# A nanobody interface on ribosomal RNA small subunit methyltransferase E

A loop histidine, nestled among the nanobody's framework side chains, is the most distinctive residue of this site on ribosomal RNA small subunit methyltransferase E from Flammeovirgaceae. All structures and binding outcomes here are computed rather than measured.

Target sequence: MNLILFDQEELSENKIPIHDYRSKHIIKVLRAQIGDKVDIGIINKEKGKATIKSIDKEFIHISTSFFKEQIQIHPIAIILGYIRPVNVQRVVKDLATLGVSEIKFVGTEKGEKSYAQSKMYSLENLEKYLIEGAEQAFSSLLTKVSFFKNLEECLKTIDNHSNKVALDNYEATEKLSEGKFPQQKTILAIGSERGWSDMERKLFRTNKFILSSLGNRVLRSETACVSAVSVTLSKMRLI

Starting nanobody (VHH) sequence: EVQLVESGGGLVQAGGSLRLSCVASGIDIDRVGMAWYRQPPGNERDWVATILGDGTDYADSVKGRFTVSRDNAKNTLYLQMNSLEPEDTATYYCWDLVNTIWGQGTLVTVSS

Folding the sequences together gives this model.
Amino acid sequence: MNLILFDQEELSENKIPIHDYRSKHIIKVLRAQIGDKVDIGIINKEKGKATIKSIDKEFIHISTSFFKEQIQIHPIAIILGYIRPVNVQRVVKDLATLGVSEIKFVGTEKGEKSYAQSKMYSLENLEKYLIEGAEQAFSSLLTKVSFFKNLEECLKTIDNHSNKVALDNYEATEKLSEGKFPQQKTILAIGSERGWSDMERKLFRTNKFILSSLGNRVLRSETACVSAVSVTLSKMRLI
Amino acid sequence: EVQLVESGGGLVQAGGSLRLSCVASGIDIDRVGMAWYRQPPGNERDWVATILGDGTDYADSVKGRFTVSRDNAKNTLYLQMNSLEPEDTATYYCWDLVNTIWGQGTLVTVSS
Repeated sequence: MNLILFDQEELSENKIPIHDYRSKHIIKVLRAQIGDKVDIGIINKEKGKATIKSIDKEFIHISTSFFKEQIQIHPIAIILGYIRPVNVQRVVKDLATLGVSEIKFVGTEKGEKSYAQSKMYSLENLEKYLIEGAEQAFSSLLTKVSFFKNLEECLKTIDNHSNKVALDNYEATEKLSEGKFPQQKTILAIGSERGWSDMERKLFRTNKFILSSLGNRVLRSETACVSAVSVTLSKMRLI
Repeated sequence: EVQLVESGGGLVQAGGSLRLSCVASGIDIDRVGMAWYRQPPGNERDWVATILGDGTDYADSVKGRFTVSRDNAKNTLYLQMNSLEPEDTATYYCWDLVNTIWGQGTLVTVSS
């Protein structure tokens, strides 16, 4: 399955530039010919089919039809301590594929401060992996990304009517798998490699987060992200 | 811009029934999770029910009495409330679980 996402404006004239990476994918990977249909979607809108009408030196010419079929994104927002920039693209793609609605990157007191300054954390550089994650999941709905200097600033942006859980190895009061997750919006906080500080744990408690563990093994942030989201989605009965 | 408009509230006797509606614009409700919350007088908002994908979930206090549903063609969320009790008195809100937008609410008063 190979969903291809576009901005609405990119399809307004029913043609795709021949040198666009999506045109190359259609021709070389999908091996689509005139009359063939390919799966497409408009970012944050409908999915549909594009029928190949003609191919010339400048464009693939298409016709489109869009479905009202339901497209799901999960009501789970991730607060994530900045991780090593070399890993962020993979983590963002994985979280987008899992269908999280938001990733809120936060500076942590114990984390490496220079990570936030990396080009890898610009929205322009992350957008490719958000799109690829959605395409992998056969979804036209993108995970949103935002960036915060610290946890306190991030917590001002959350609402109080959610399941709120922070992963913590030191002061967890329950295992994540033992928590109750009614189908409300869920906010799941995952620290950087060095975890949360005492002040950050206090902020979580003040904001009514439950501190939870993913067992007694130490996990890299990347592994913790996928594992924690999967357990949470299962507890929410979404997978 | 997302807008949610609740309606159908009113005064009802204990044991009675009422059906609330929430009309959405700016989103398709079949693409996001939708929920009902309620705010009793002088209290915080409490979760009531969620519809997400093909599944539903309910707070223990309303399970078996309330039913959440939707009509995707009308982009409308419903809450059927049966066997109403005075403790169900509240302003009821629908809520988009992804975009975190509140409507203005509709008041339900259950008299004893």

Numbering is sequential along each chain and follows no antibody scheme. The histidine, target H161, meets binder Y37, R45, W95 and W102. In the binder's CDR1, R31 forms a salt bridge with target E46. In CDR2, T50 and D57 hydrogen-bond to the backbone of target Q183, while CDR3 lies against target I73, P75 and K185. Each mutant is made from, and compared with, the best design so far, called the parent.

## 1. D30Q/L97D/V98Y

The predicted effect of D30Q/L97D/V98Y on binding, judged against the parent, is a large reduction. In the parent, the backbone of D30 hydrogen-bonds to target Q72, L97 rests on target P75, and V98 meets target I73 and S101. The mutant cannot be placed reliably. A carboxylate beside the nonpolar proline ring is a plausible cost, but the edits are not separated here.

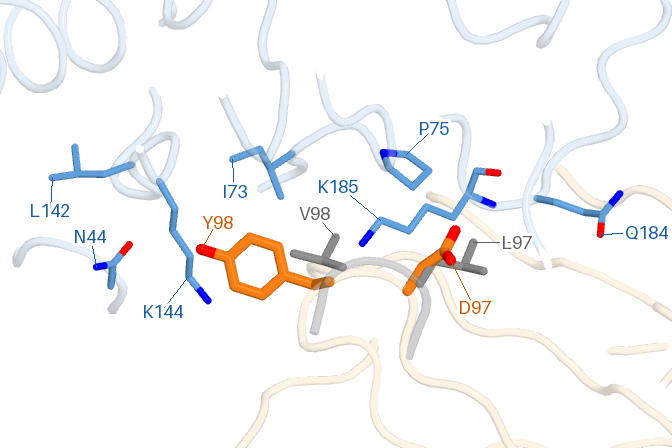
V98Y and L97D laid onto the parent's pose, with old side chains in gray, new ones in orange, and target residues including I73, P75 and K185 in blue. Only one of the repeated predictions is pictured each time, with dashes for its possible hydrogen bonds; the text counts only contacts that most of the models share.

## 2. L97G

L97G yields a binder that is predicted to grip the target far less firmly than the parent. Glycine removes the CDR3 side chain that covers target P75, and no dependable pose remains. The lost hydrophobic contact probably matters, although glycine may also loosen the loop.

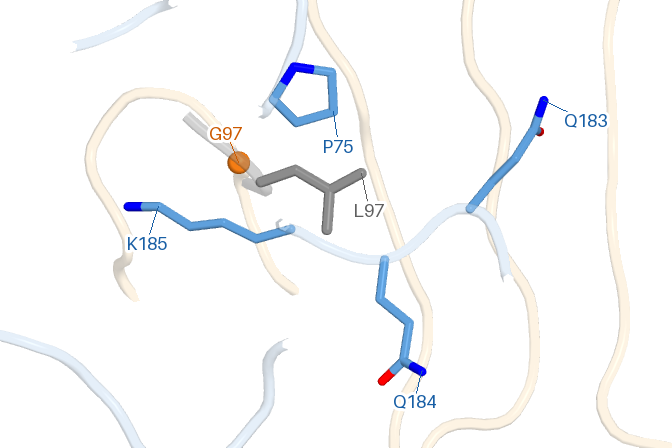
L97G laid onto the parent's pose, with target P75, Q183, Q184 and K185.

## 3. T100Q

For the T100Q mutant, the modelled result is much worse binding. Binder T100, in CDR3, lies against target K185 in the parent, whereas the glutamine's position is uncertain. A compact, β-branched residue may support this loop better than a long, flexible one.

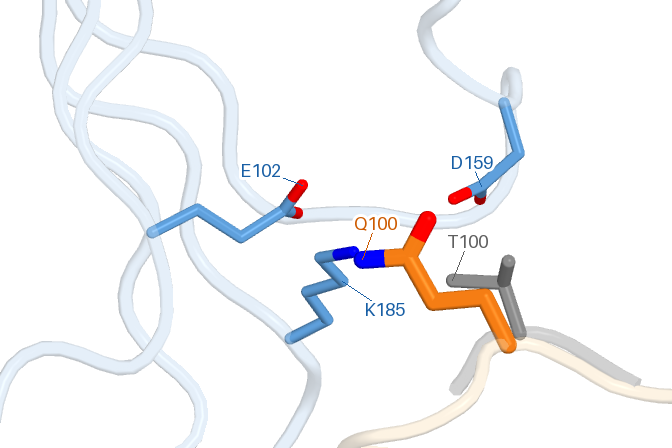
T100Q laid onto the parent's pose, with target E102, D159 and K185.

## 4. R31T/L52F/D57Q

Set against the parent, R31T/L52F/D57Q shows inferior predicted binding. The parent's R31 pairs with target E46 and bonds to the backbone of target K45, its L52 fits against target P75 and L238, and its D57 pairs with target R237. The edits remove the charges behind both salt bridges and enlarge the leucine to an aromatic residue. Any of these could contribute, and the mutant's pose is too doubtful to show new contacts.

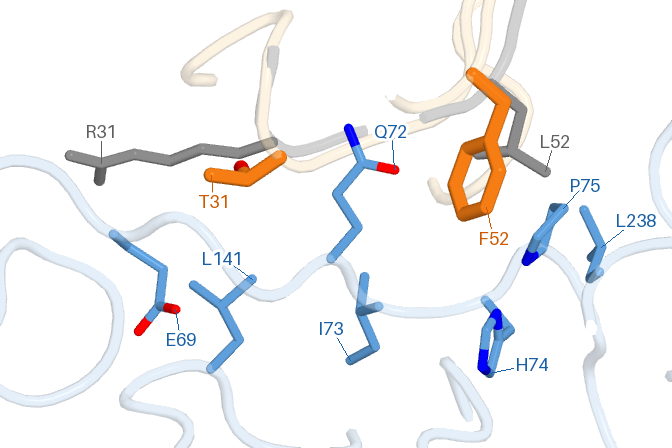
R31T and L52F, with target residues including Q72, P75, L141 and L238.

## 5. R31A/G53L/D57Q

According to the prediction, R31A/G53L/D57Q makes the binder much worse at holding the target. The same charges disappear, and leucine replaces a CDR2 glycine that only grazes target Q72. No trustworthy arrangement emerges, so lost charge pairing and a strained CDR2 both remain possible explanations.

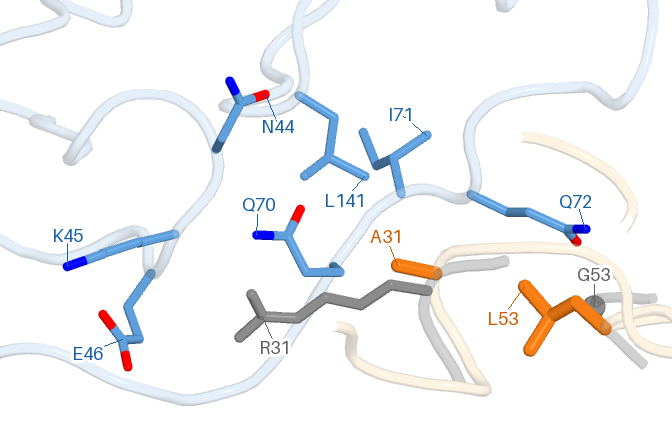
R31A and G53L, with target residues including K45, E46 and Q72.

## 6. G55S

Introducing G55S into the binder increases its predicted affinity. The CDR2 glycine scarcely reaches target Q183, whereas serine hydrogen-bonds to it. The small hydroxyl plausibly secures a residue whose backbone is already held by binder T50 and D57. Elsewhere, binder D28 gains a salt bridge with target K68. This mutant becomes the parent.

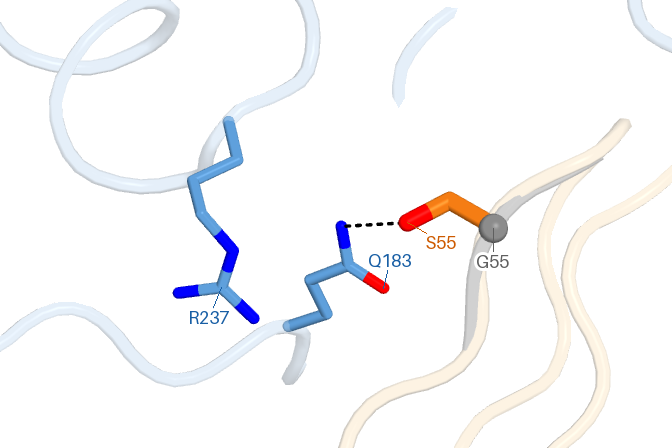
G55S, with target Q183 and R237.

## 7. D28T/G33P/T50I

The effect of D28T/G33P/T50I on computed binding is a large reduction. In the parent, D28 lies near target E46 and pairs with target K68, G33 has no lasting target contact, and T50 bonds to the backbone of target Q183. The mutant has no well-defined pose. Isoleucine lacks threonine's hydroxyl and proline restricts the backbone, but neither edit can be blamed alone.

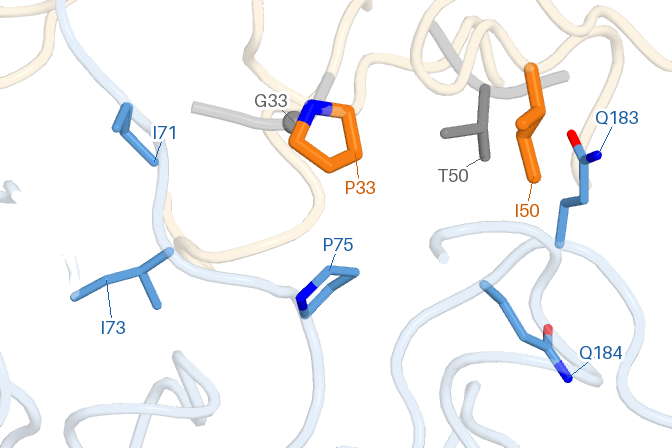
T50I and G33P, with target residues including P75, Q183 and Q184.

## 8. D54N

D54N yields a binder expected to grip the target about as firmly as the parent. Binder D54, in CDR2, just brushes target Q70, and asparagine finds no consistent partner. The charge appears to contribute little, and the parent is retained.

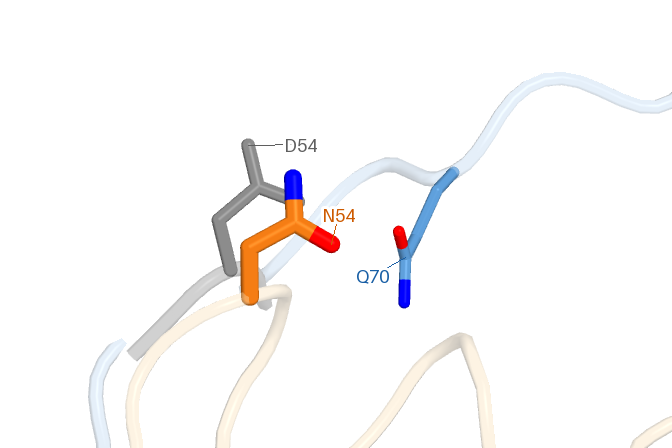
D54N, with target Q70.

## 9. T100Y

For the T100Y mutant, the prediction is worse binding. In this parent, T100 only skims target D159 and K185. Tyrosine leans on K185 and hydrogen-bonds to target E102, while the backbone of binder V32 gains a bond to target Q72. These added contacts do not explain the loss. Since glutamine also fares poorly here, the position may prefer a small residue.

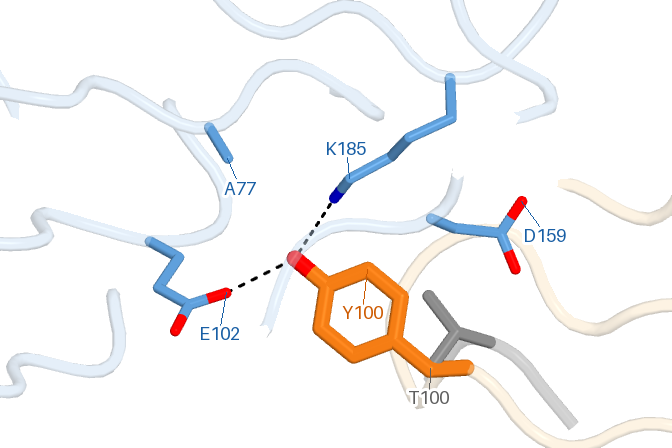
T100Y, with target A77, E102, D159 and K185.

## 10. R31M

Set against the parent, R31M shows superior predicted binding. By this stage, binder R31 hydrogen-bonds to the backbone of target K45 but no longer shows its initial salt bridge. Methionine nestles against target K45 and L141, and its backbone bonds to that of target Q72. Target K68 loses its salt bridge with binder D28 and gains a hydrogen bond with the backbone of binder N72. An uncharged, flexible chain seems to suit the partly nonpolar surface around target L141. R31M is carried forward with G55S.

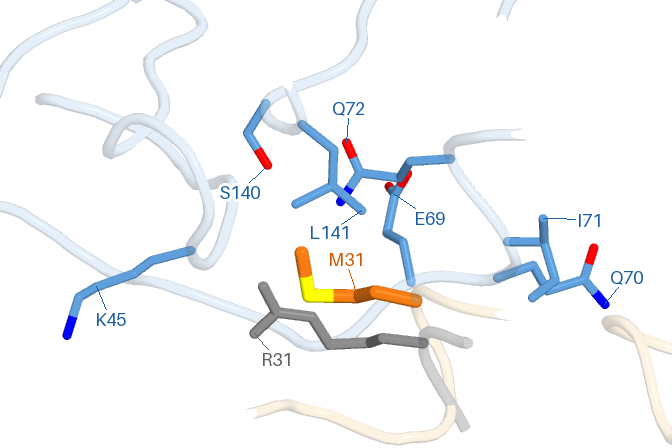
R31M, with target residues including K45, Q72 and L141.

## 11. D28Q/L52I/D57V

According to the prediction, D28Q/L52I/D57V makes the binder far worse at holding the target. Binder Q28 removes a negative charge near target E46 but makes only glancing contacts. Binder I52 keeps target P75 while losing the leucine's contacts with target Q183 and L238. Binder V57 still touches Q183, but without the aspartate's hydrogen bond or its salt bridge to target R237.

Binder W47, S55 and N72 also lose their interactions with target P182, Q183 and K68, respectively, although binder M31 gains contact with target Q70. The pattern suggests a general loosening around the Q183 loop.

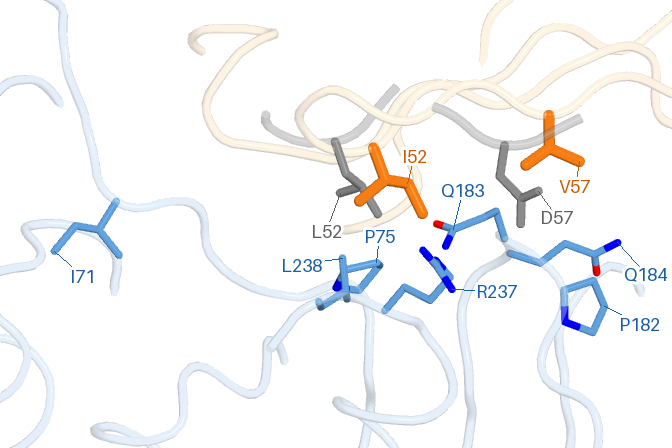
L52I and D57V, with target residues including P75, Q183, R237 and L238.

## 12. M31Q

Introducing M31Q leaves predicted affinity essentially unchanged. Glutamine keeps methionine's contact with target L141 and hydrogen-bonds to the backbone of target K45, while the bonds from the binder's backbone to target Q72 and K68 are lost. A neutral side chain of about this length may matter more than hydrophobicity itself. The parent keeps M31.

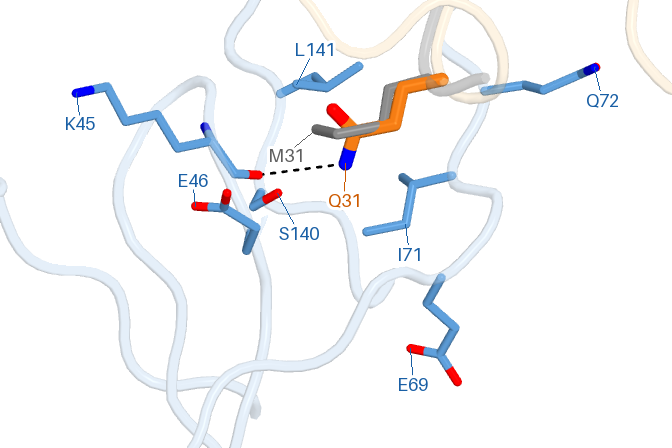
M31Q, with target residues including K45, Q72 and L141.

## 13. D28T/D30N/V98I

The predicted effect of D28T/D30N/V98I, judged against the parent, is an improvement. Binder T28 removes the like charge beside target E46. Binder N30 gives up the aspartate's backbone bond with target I71 and lightly touches target K68, E69 and Q70, and binder N72 loses its bond to K68. In CDR3, I98 retains valine's contact with target I73 and extends to target P75. Reduced repulsion and fuller hydrophobic packing are both reasonable explanations, but no mutant isolates either. All three edits enter the parent.

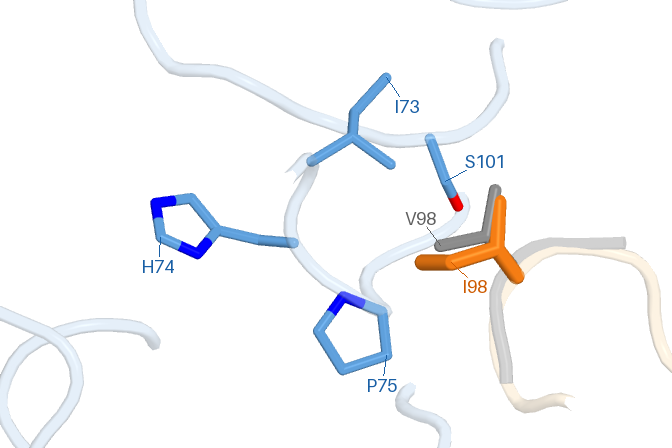
V98I, with target I73, H74, P75 and S101.

## 14. G53N

G53N yields a binder modelled to grip the target about as firmly as the parent. The glycine hardly meets target Q72, whereas asparagine lies against it and forms hydrogen bonds involving each residue's backbone. These bonds may only repay the cost of removing water from polar groups. The edit is not kept.

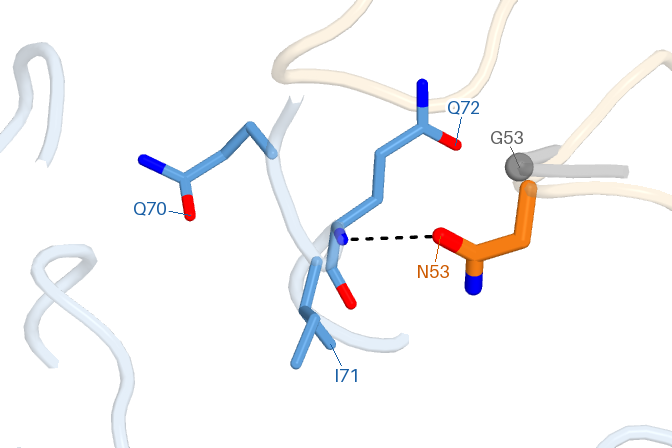
G53N, with target Q70, I71 and Q72.

## 15. T56L

For the T56L mutant, computed binding is about the same. Both threonine and leucine make only marginal contact with target Q183, so this CDR2 position apparently offers little surface for a larger hydrophobic group to cover. The parent is unchanged.

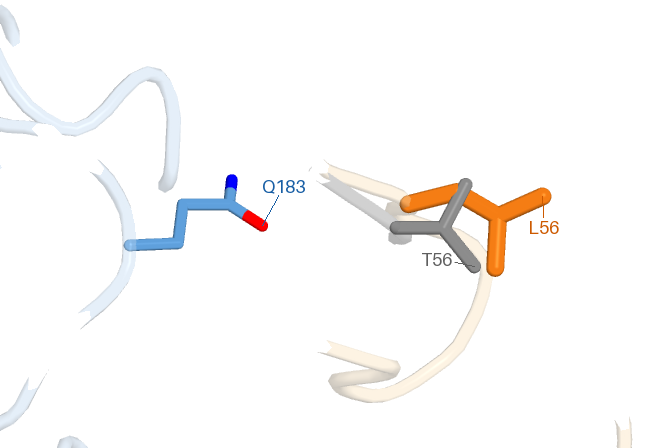
T56L, with target Q183.

## 16. G53K/S55N/D57Q

Set against the parent, G53K/S55N/D57Q shows greatly inferior predicted binding. The backbone of binder K53 gains a bond to target Q72, but N55 loses serine's bond to target Q183. Binder Q57 preserves the aspartate's contacts with Q183 while losing the salt bridge to target R237. Binder W47 and L52 also part from target P182 and Q72, respectively. The missing charge pair and serine bond are likely costs, though their shares are unknown.

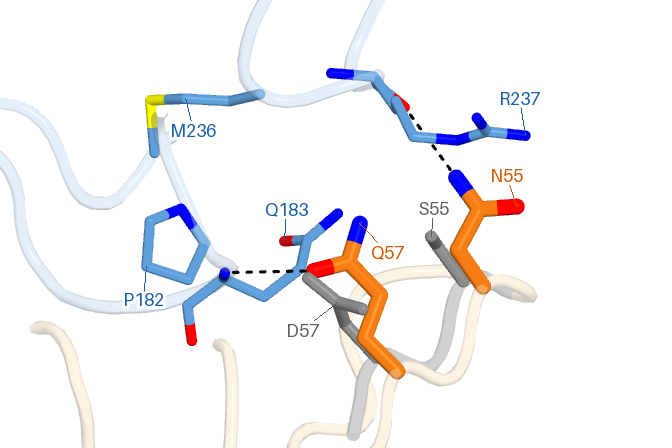
D57Q and S55N, with target P182, Q183, M236 and R237.

## The final design and the target's preferences

The best design is mutant 13, which carries D28T/D30N/R31M/G55S/V98I relative to the start. Its predicted binding is far better than that of the starting nanobody, and its interface is modelled with moderate confidence.

Final sequence: EVQLVESGGGLVQAGGSLRLSCVASGITINMVGMAWYRQPPGNERDWVATILGDSTDYADSVKGRFTVSRDNAKNTLYLQMNSLEPEDTATYYCWDLINTIWGQGTLVTVSS

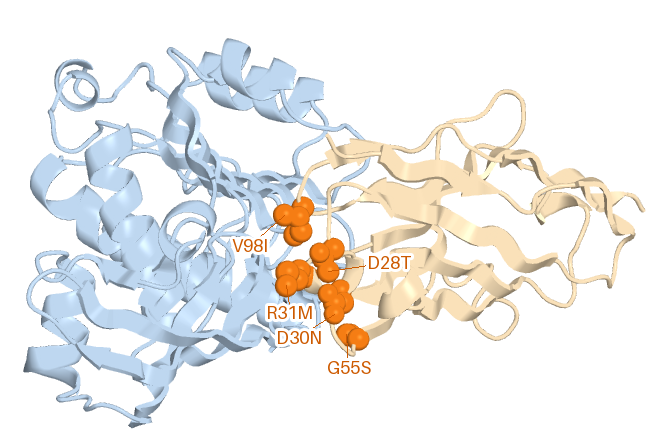
The whole final complex, with the target in pale blue, the binder in pale orange, and side chains that differ from the start as orange spheres.

The predictions favor a binder that holds target Q183 with short polar side chains: T50, S55 and D57. Aspartate 57 also pairs with target R237, and every mutant replacing it fares worse, although always alongside other edits. Around target P75, they favor aliphatic residues, namely binder L52, L97 and I98, with the most direct evidence for L97. In CDR1, they favor a neutral, flexible methionine or glutamine at position 31 against target L141, and possibly less negative charge near target E46.

The rest of the modelled interface is carried by binder Y37, R45 and W102 around target H161, W47 on target P182 and Q184, W95 on target D159 and K185, and N99 bonded to target K144. These positions are untested, so keeping them is the cautious choice.

The predictions argue against stripping the side chain from binder L97, enlarging T100, or disturbing several CDR2 contacts together. The single edits at binder positions 53, 54 and 56 make little difference, and an added hydrogen bond does not by itself ensure better predicted binding.